# Nanobody design against the sulfur carrier protein ThiS

The target is the sulfur carrier protein ThiS from Anaerolineae.

Target sequence: MSEESVTIILKDKSFPMHAGIPLHKALRILDLPANAHLALRDGQLITEDEMLRKGDRIELVAVISGG

Starting nanobody, numbered sequentially rather than by an antibody scheme: EVQLLESGGGLVQAGDSLRLSCAASGRTGSIIAMGWFRQAPGKEREFVAAIETIFGNTYYADSVKGRFTISRDNAKNTVYLQMNSLKPEDTAIYYCAAARYVTRSGNTDPEDYQYWGQGTQVTVSS

Folding the sequences together gives this model.
Amino acid sequence: MSEESVTIILKDKSFPMHAGIPLHKALRILDLPANAHLALRDGQLITEDEMLRKGDRIELVAVISGG
Amino acid sequence: EVQLLESGGGLVQAGDSLRLSCAASGRTGSIIAMGWFRQAPGKEREFVAAIETIFGNTYYADSVKGRFTISRDNAKNTVYLQMNSLKPEDTAIYYCAAARYVTRSGNTDPEDYQYWGQGTQVTVSS
């Protein structure tokens, strides 16, 4: 990682992203449905309005529905 | 719904240079990496080079380091492979590939790429 990098993780898939944008914009660029996942940073829930910071590892956890 | 089209292959002499192009079309906005793989007759497809679309980091197989350069033109959704100092062992079909995500294997594993071109032949004669 040589720049302002963030890693977004969904299961075994990693999506590199630059820092300095809100999570919802990153998810849109990566074509990941925001309403299908919860986002964790260091094990704590964050909202889609959170700005991504250098070195962040954001874990996306699928929202399980009974449907 | 991403289509990749390679061009620029051909027959050249050892020591020559050649530039391959790969144009991406369709839903290209979510592509996070593009790369080149090659397959010689009787061999498995092998990694050549890759570039990340977000950060521009580049990766090369050891066999091509210092001779090949991958680059990208975001305006045209096109990646290039500049191949200098070509050798007969570089003879292969070269495939362009694109990825939406990376697994733990990184950018060098063909299983990390979800879209593939048809390939372009490069033949290097002595």
């Amino acid at each position: 990682m040589s720049e302002e990098s963030v890693t977004i993780i969904l299961k075994d898939k990693s999506f590199p992203m630059h820092a300095g944008i809100p999570l919802h914009k990153a998810l849109r660029i990566l074509d990941l449905p925001a309403n299908a996942h919860l986002a964790l940073r260091d094990g704590q829930l964050i909202t889609e309005d959170e700005m991504l910071r250098k070195g962040d590892r954001i874990e996306l956890v699928a929202v399980i529905s009974g449907g | 719904e991403v289509q990749l089209l390679e061009s620029g292959g051909g027959l050249v002499q050892a020591g020559d240079s050649l530039r391959l192009s790969c144009a991406a079309s369709g839903r290209t906005g979510s592509i996070i990496a593009m790369g080149w793989f090659r397959q010689a007759p009787g061999k498995e497809r092998e990694f050549v080079a890759a570039i990340e679309t977000i950060f521009g980091n580049t990766y090369y197989a050891d066999s091509v380091k210092g001779r090949f350069t991958i680059s990208r033109d975001n305006a045209k959704n096109t990646v290039y492979l500049q191949m200098n100092s070509l050798k007969p062992e570089d003879t292969a079909i070269y495939y362009c590939a694109a990825a939406r995500y990376v697994t733990r294997s990184g950018n060098t594993d063909p299983e990390d790429y979800q879209y593939w071109g048809q390939g372009t032949q490069v033949t290097v004669s002595s």

Every structure and effect on binding described here is predicted by computation, not measured.

## Round 1

The binder's CDR3 takes two changes, V to I at position 102 and R to K at position 104. V102 shares a backbone-to-backbone hydrogen bond with target S14, while R104 has no lasting contact with the target.

Predicted binding is improved, and this becomes the working design. I102 keeps the hydrogen bond and also rests against target S14 and P16, binder I32 gains contact with target L30, and K104 stays free. The extra carbon of isoleucine plausibly fills space beside the paired backbones, though neither change is tested alone.

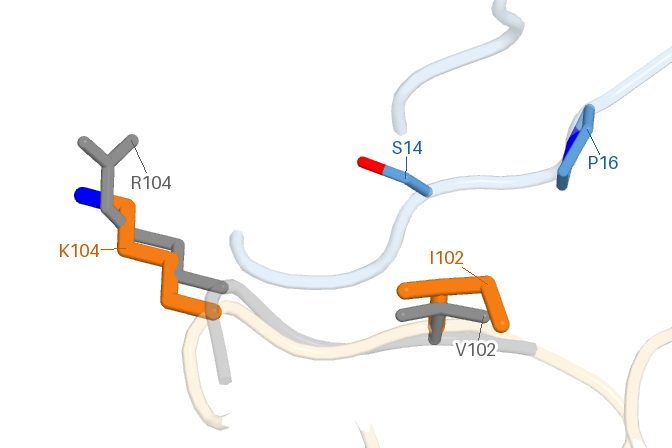
V to I at position 102 and R to K at position 104, with old side chains in gray, new ones in orange, and target S14 and P16 in blue. These views use one predicted model apiece and draw its polar contacts as dashes; the discussion ignores those that don't recur across predictions.

## Round 2

The changes are G to I at position 29 in CDR1 and F to N at position 55 in CDR2. Binder G29 only grazes target I29, whereas F55 lies across target E3, E4, S5, P16, M17 and H18.

Predicted binding is essentially unchanged, so the working design stays. The new isoleucine packs against target I29, N55 trades the ring's broad contact for a hydrogen bond to target S5, and binder I54 picks up target P16. These gains may offset the loss of the ring.

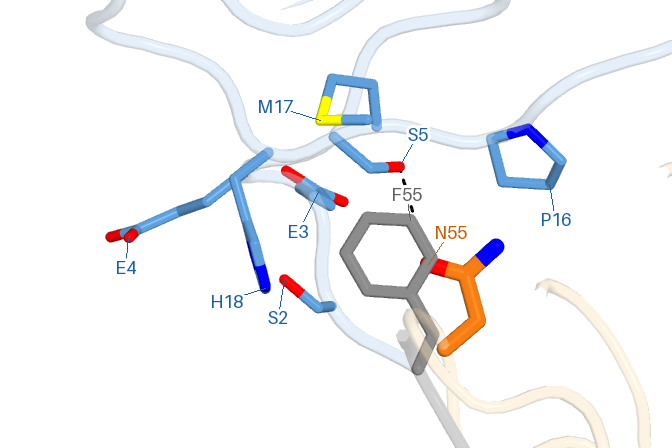
F to N at position 55, with target S2 to S5 and P16 to H18.

## Round 3

The only change is I to F at position 32 in CDR1, where the isoleucine sits against target P16 and L30.

The variant ranks lower and is dropped. It has no reliable placement on the target, so its contacts cannot be read. A likely explanation is that a rigid ring fits poorly in the space a smaller, branched side chain occupies.

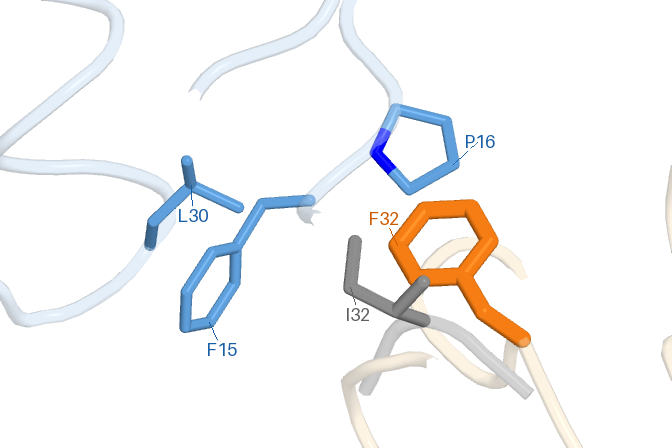
I to F at position 32, with target F15, P16 and L30.

## Round 4

This round tries G to P at position 29. The binder's glycine makes only glancing contact with target I29.

The variant ranks about level with the working design and is not kept. Proline brushes the same residue just as lightly. It restricts the backbone far more than glycine does, so flexibility at this point in CDR1 appears to matter little.

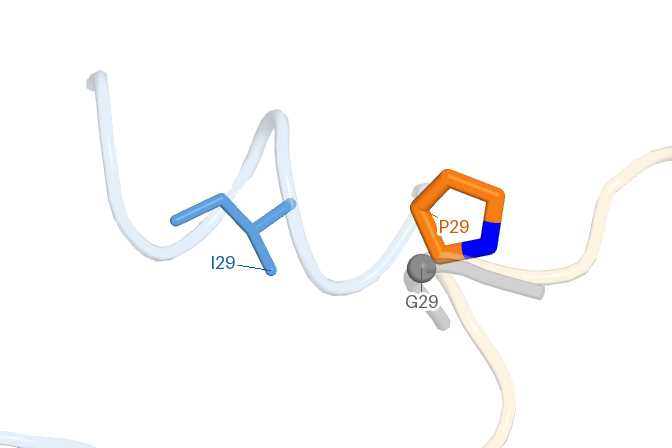
G to P at binder position 29, with target I29.

## Round 5

CDR1 receives A to V at position 33, where the alanine has no steady contact with the target.

Predicted binding is improved, and V33 joins the working design. The valine also stays off the target, so contacts do not explain the gain. It may pack better within the nanobody and steady the neighbouring I32.

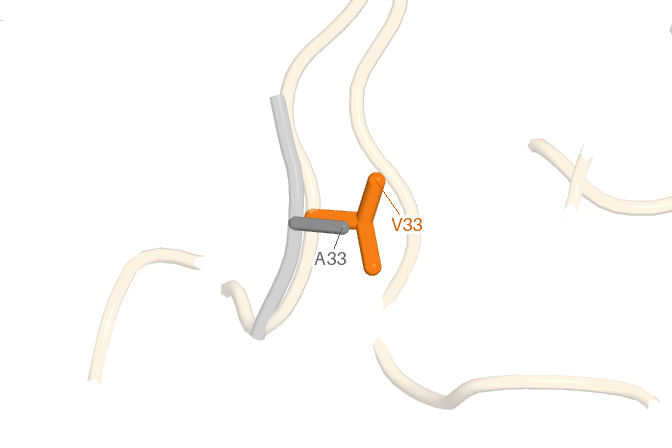
A to V at position 33, with no target residue near enough to draw.

## Round 6

In CDR2, the change is I to V at position 54. The isoleucine leans on target H18.

With predicted binding more or less unchanged, the working design keeps I54. Valine touches target M17 as well as H18 despite being a carbon shorter, which suggests that either branched side chain can serve here.

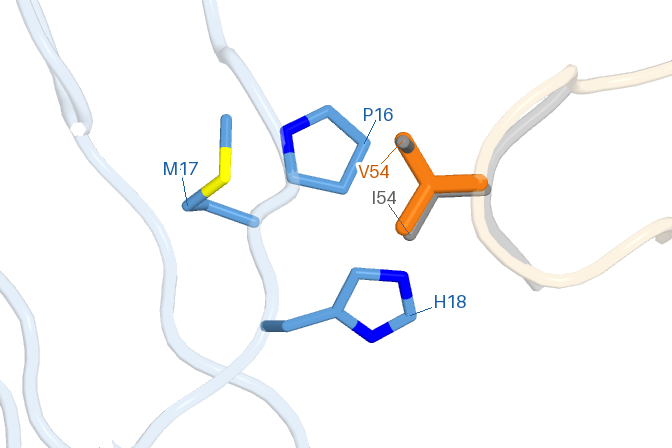
I to V at position 54, with target P16, M17 and H18.

## Round 7

Two CDR3 neighbours change, Y to D at position 101 and I to M at position 102. Y101 lies against target K13 and F15. I102 contacts target S14 and P16 and makes the backbone hydrogen bond with S14.

Predicted binding is sharply reduced, and both changes are discarded. No dependable bound arrangement emerges. Aspartate probably cannot replace a ring that covers a phenylalanine and the carbon chain of a lysine. Methionine also lacks the branching that favors an extended backbone, so either change could contribute.

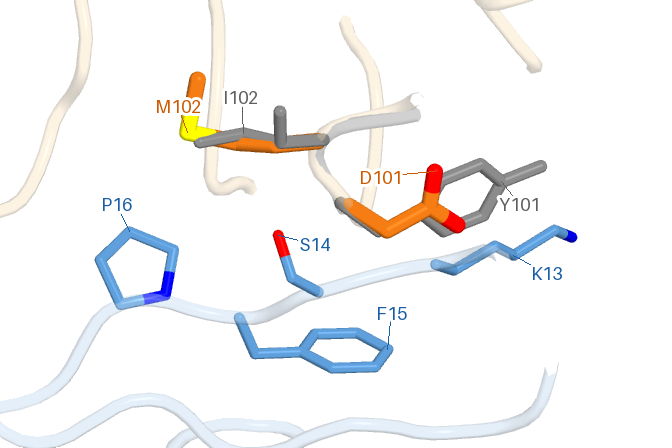
Y to D at position 101 and I to M at position 102, with target K13 to P16.

## Round 8

CDR1 takes G to K at position 29, S to T at position 30 and I to L at position 32. Beforehand, G29 skims target I29, S30 rests on target L30, and I32 meets target P16 and L30.

This combination ranks lower and is set aside. K29 still only skims target I29, and T30 has just faint contact with target I29, L30 and D31. L32 keeps both of the isoleucine's partners and adds target F15. The cost may come from looser packing at position 30 or from leucine's different shape, since touching more residues need not mean a better fit.

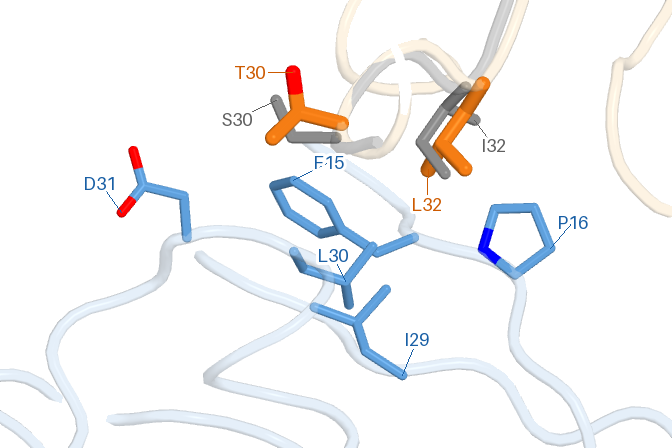
S to T at position 30 and I to L at position 32, with target F15, P16 and I29 to D31.

## Round 9

This round combines G to P at position 29, I to V at position 54 and N to D at position 57. G29 lightly touches target I29, I54 contacts target H18, and N57 in CDR2 has no regular partner on the target.

The variant ranks higher, and all three changes are carried forward. V54 now spans target P16, M17 and H18, and binder E52 gains contact with P16. P29 remains marginal and D57 stays off the target. CDR2 may be settling more closely, but the cause is unclear: the first two changes are each neutral alone in earlier rounds, and the third is not isolated.

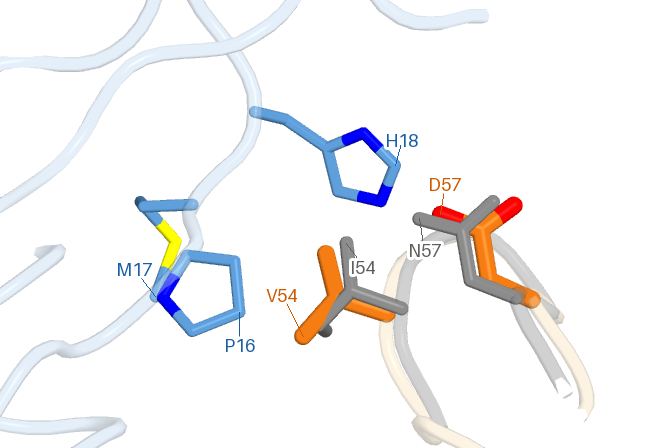
I to V at position 54 and N to D at position 57, with target P16, M17 and H18.

## Round 10

The changes are P to L at position 29, V to F at position 54 and F to V at position 55. P29 grazes target I29. V54 and F55 both cover target P16, M17 and H18, and F55 also reaches target M1 and S5.

The result ranks far lower, leaving the working design as it is. L29 remains peripheral, and F54 keeps the valine's contacts and adds target S5. However, V55 merely brushes target S2, and binder E52 loses target P16. A ring at position 54 seems unable to stand in for one at 55, and its bulk may displace the loop.

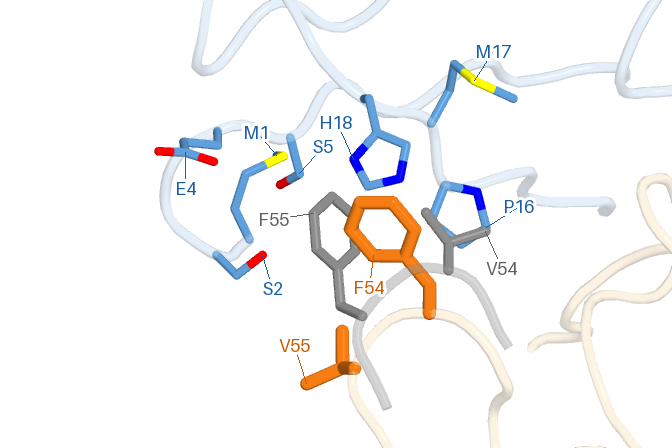
V to F at position 54 and F to V at position 55, with target residues including S2, S5 and P16 to H18.

## Round 11

Each CDR takes a change: P to S at position 29, D to S at position 57 and G to K at position 106. P29 has slight contact with target I29, and the other two have no persistent contact.

Predicted binding is effectively unchanged, and none of the three is adopted. S29 forms a hydrogen bond to the backbone of target I29, while S57 and K106 stay free. A bond at the interface's edge may gain little because it replaces bonds to water.

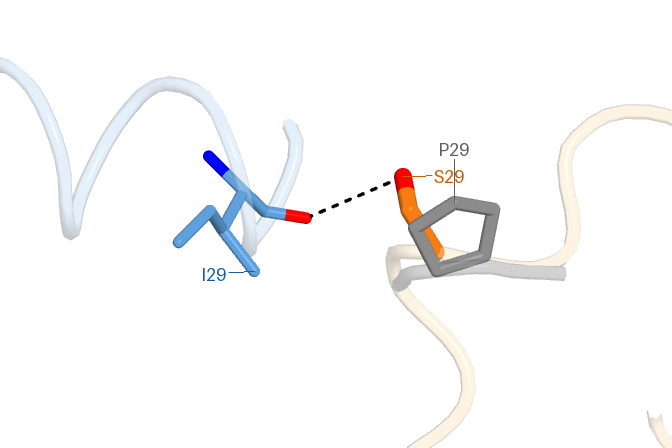
P to S at binder position 29, with target I29.

## Round 12

The changes are R to K at position 27 in CDR1, F to Y at position 55 and Y to W at position 101. R27 forms a salt bridge with target D31, F55 covers target M1, S5 and P16 to H18, and Y101 lies on target K13 and F15.

Together they improve predicted binding and enter the working design. K27 keeps the salt bridge and also packs against D31, and W101 presents a larger ring to K13 and F15. Y55 contacts target S5, P16 and M17 and hydrogen-bonds to the backbone of target V6 and M17. A hydroxyl that anchors an already packed ring is an appealing explanation, but the credit cannot be divided among the three.

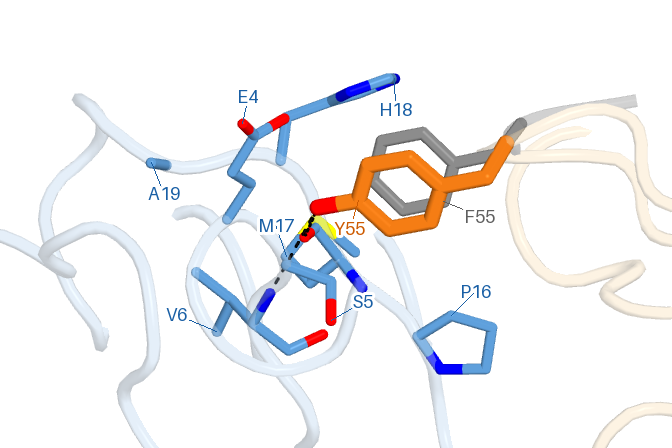
F to Y at position 55, with target E4 to V6 and P16 to A19.

## Round 13

This round tests I to W at position 32, where the isoleucine contacts target P16 and L30.

Predicted binding is greatly reduced, so I32 stays. The variant cannot be placed on the target with any certainty. Tryptophan is larger than the phenylalanine of round 3 and its penalty is larger too, consistent with a site that has little spare room.

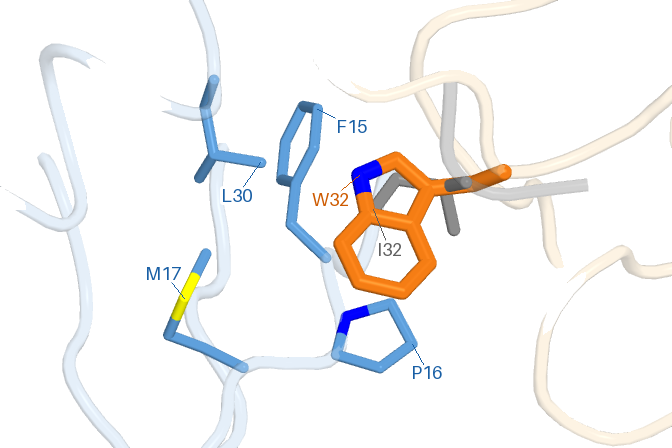
I to W at position 32, with target F15, P16, M17 and L30.

## Round 14

The binder takes S to M at position 30, Y to F at position 55 and R to K at position 100. S30 touches target L30, and Y55 packs while bonding to the backbone of target V6 and M17. R100, in CDR3, hydrogen-bonds to the backbone of target L30 and D31.

The variant ranks lower and is not retained. M30 reaches target I29 and L30, and F55 packs broadly but without the hydrogen bonds. K100 only grazes target F15. Binder K27 also loses its salt bridge, and I32 its contact with target L30. The lost polar links probably outweigh the added packing, as lysine cannot reproduce arginine's broad, flat array of hydrogen-bond donors.

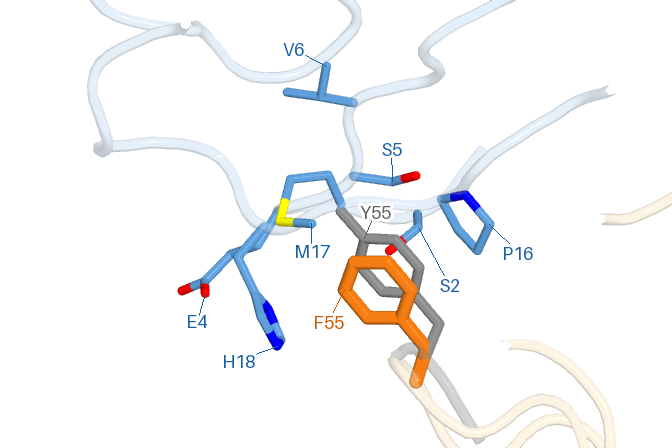
Y to F at position 55, with target residues including S5, V6, P16 and M17.

## Round 15

The changes are S to G at position 30, I to E at position 32 and R to F at position 100. All three old residues meet target L30. I32 also touches target P16, and R100 also bonds to the backbone of target D31.

Predicted binding is much reduced, and the changes are dropped. No trustworthy model of the complex results. Glutamate would put a charge against nonpolar residues, phenylalanine cannot make arginine's side-chain hydrogen bonds, and glycine offers no side chain to pack. Any of these could be responsible.

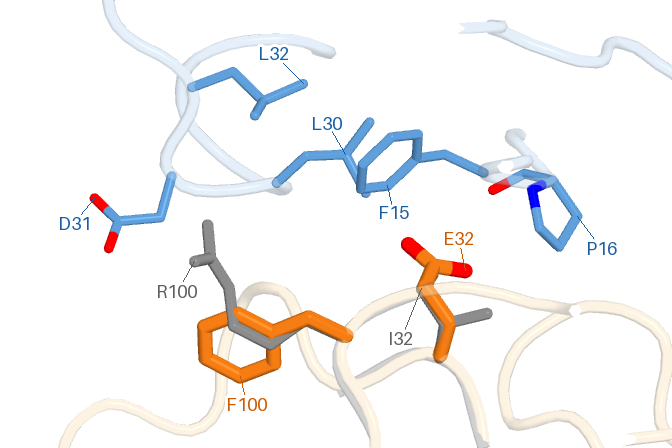
I to E at position 32 and R to F at position 100, laid onto the working design's pose, with target F15, P16 and L30 to L32.

## Round 16

This round brings E to D at position 52, R to P at position 100 and K to R at position 104. E52 in CDR2 rests on target P16, R100 bonds to the backbone of target L30 and D31, and K104 just reaches target D12.

The variant ranks far below the working design, which stands. Its position on the target is uncertain. Proline is the likeliest cause, since it removes arginine's donors and may bend CDR3, but the other changes cannot be excluded.

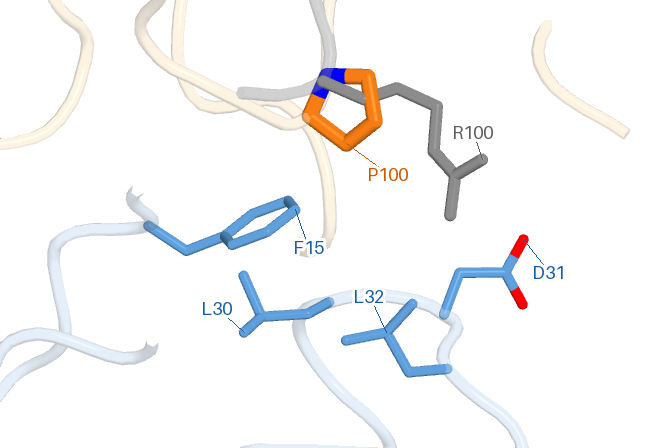
R to P at position 100, with target F15, L30, D31 and L32.

## Round 17

The changes are I to Y at position 32, Y to F at position 55 and W to Y at position 101. I32 contacts target P16 and L30, Y55 engages target S5, V6, P16 and M17, and W101 covers target K13 and F15.

A large reduction in predicted binding follows, and nothing is carried forward. The new contacts cannot be modelled reliably. F55 and Y101 both sit at the interface in earlier working designs, so suspicion falls mainly on another ring at position 32, although the two reversions may add to the loss.

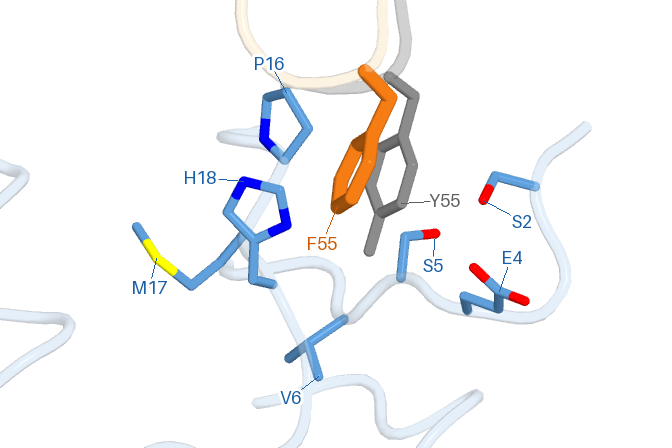
Y to F at position 55, with target S2, E4 to V6 and P16 to H18.

## Round 18

The single change is Y to D at position 55. The tyrosine lies against target S5, P16 and M17 and bonds to the backbone of V6 and M17.

Predicted binding is reduced, and Y55 is retained. D55 touches target S2 and hydrogen-bonds to S5, but gives up V6, P16 and M17, while binder E52 also loses P16. The lost packing and backbone bonds are the likely cost. The similarly sized asparagine is tolerated in round 2, but there it is uncharged, replaces phenylalanine and comes with a second change.

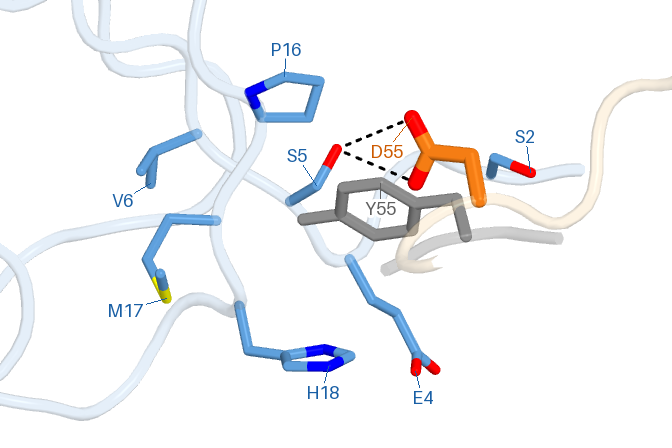
Y to D at position 55, with target residues including S2, S5, V6, P16 and M17.

## Round 19

The binder receives V to W at position 54, Y to R at position 55 and I to L at position 102. V54 spans target P16 to H18, Y55 engages target S5, V6, P16 and M17, and I102 sits against target S14 and P16.

This variant ranks much lower and is not adopted. W54 and L102 keep their predecessors' contacts, including the backbone bond to target S14. R55 retains only target P16, which binder E52 no longer touches. As in round 10, added bulk at position 54 together with loss of the ring at 55 probably unseats CDR2.

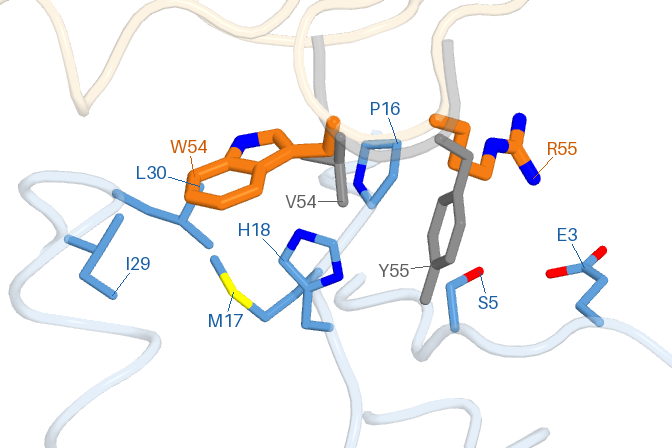
V to W at position 54 and Y to R at position 55, with target residues including S5 and P16 to H18.

## The resulting design

The best design overall is the working design from round 12, which ranks far higher than the start. It differs from the starting nanobody by K27, P29, V33, V54, Y55, D57, W101, I102 and K104.

Final sequence: EVQLLESGGGLVQAGDSLRLSCAASGKTPSIIVMGWFRQAPGKEREFVAAIETVYGDTYYADSVKGRFTISRDNAKNTVYLQMNSLKPEDTAIYYCAAARWITKSGNTDPEDYQYWGQGTQVTVSS

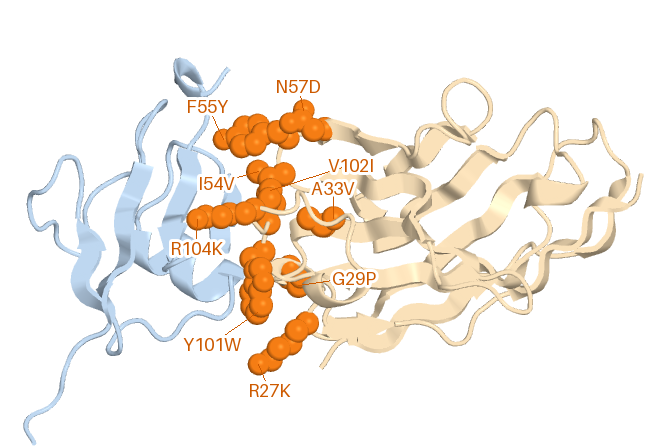
The whole final complex, with the target in pale blue, the binder in pale orange, and side chains that differ from the start as orange spheres.

## What this target wants from a binder

The predictions favor a binder that covers the target's K13 to H18 stretch, with hydrogen bonds to exposed backbone there and at nearby V6, L30 and D31.

In CDR3, they favor arginine at position 100 to bond with the backbone of target L30 and D31, and an aromatic ring at 101 over target K13 and F15. Position 102 suits a branched nonpolar residue such as isoleucine, with its backbone paired to target S14.

In CDR2, the preferred pattern is a compact valine or isoleucine at 54 beside an aromatic residue at 55, where tyrosine both packs and bonds to the backbone of target V6 and M17. Binder E52 adds contact with target P16.

In CDR1, the predictions favor isoleucine at 32 against target P16 and L30, with valine next to it at 33, outside the interface. The best design also has a small serine at 30 on target L30 and a positive charge at 27 facing target D31. Binder positions 29, 57, 104 and 106 engage the target little and appear more tolerant.

The clearest things to avoid are an aromatic ring at 32 and aspartate at 55, each of which reduces predicted binding by itself. Replacing R100, placing an acid at 32 or 101, and pairing a bulky 54 with a nonaromatic 55 also look unfavorable, though that evidence comes only from combined changes.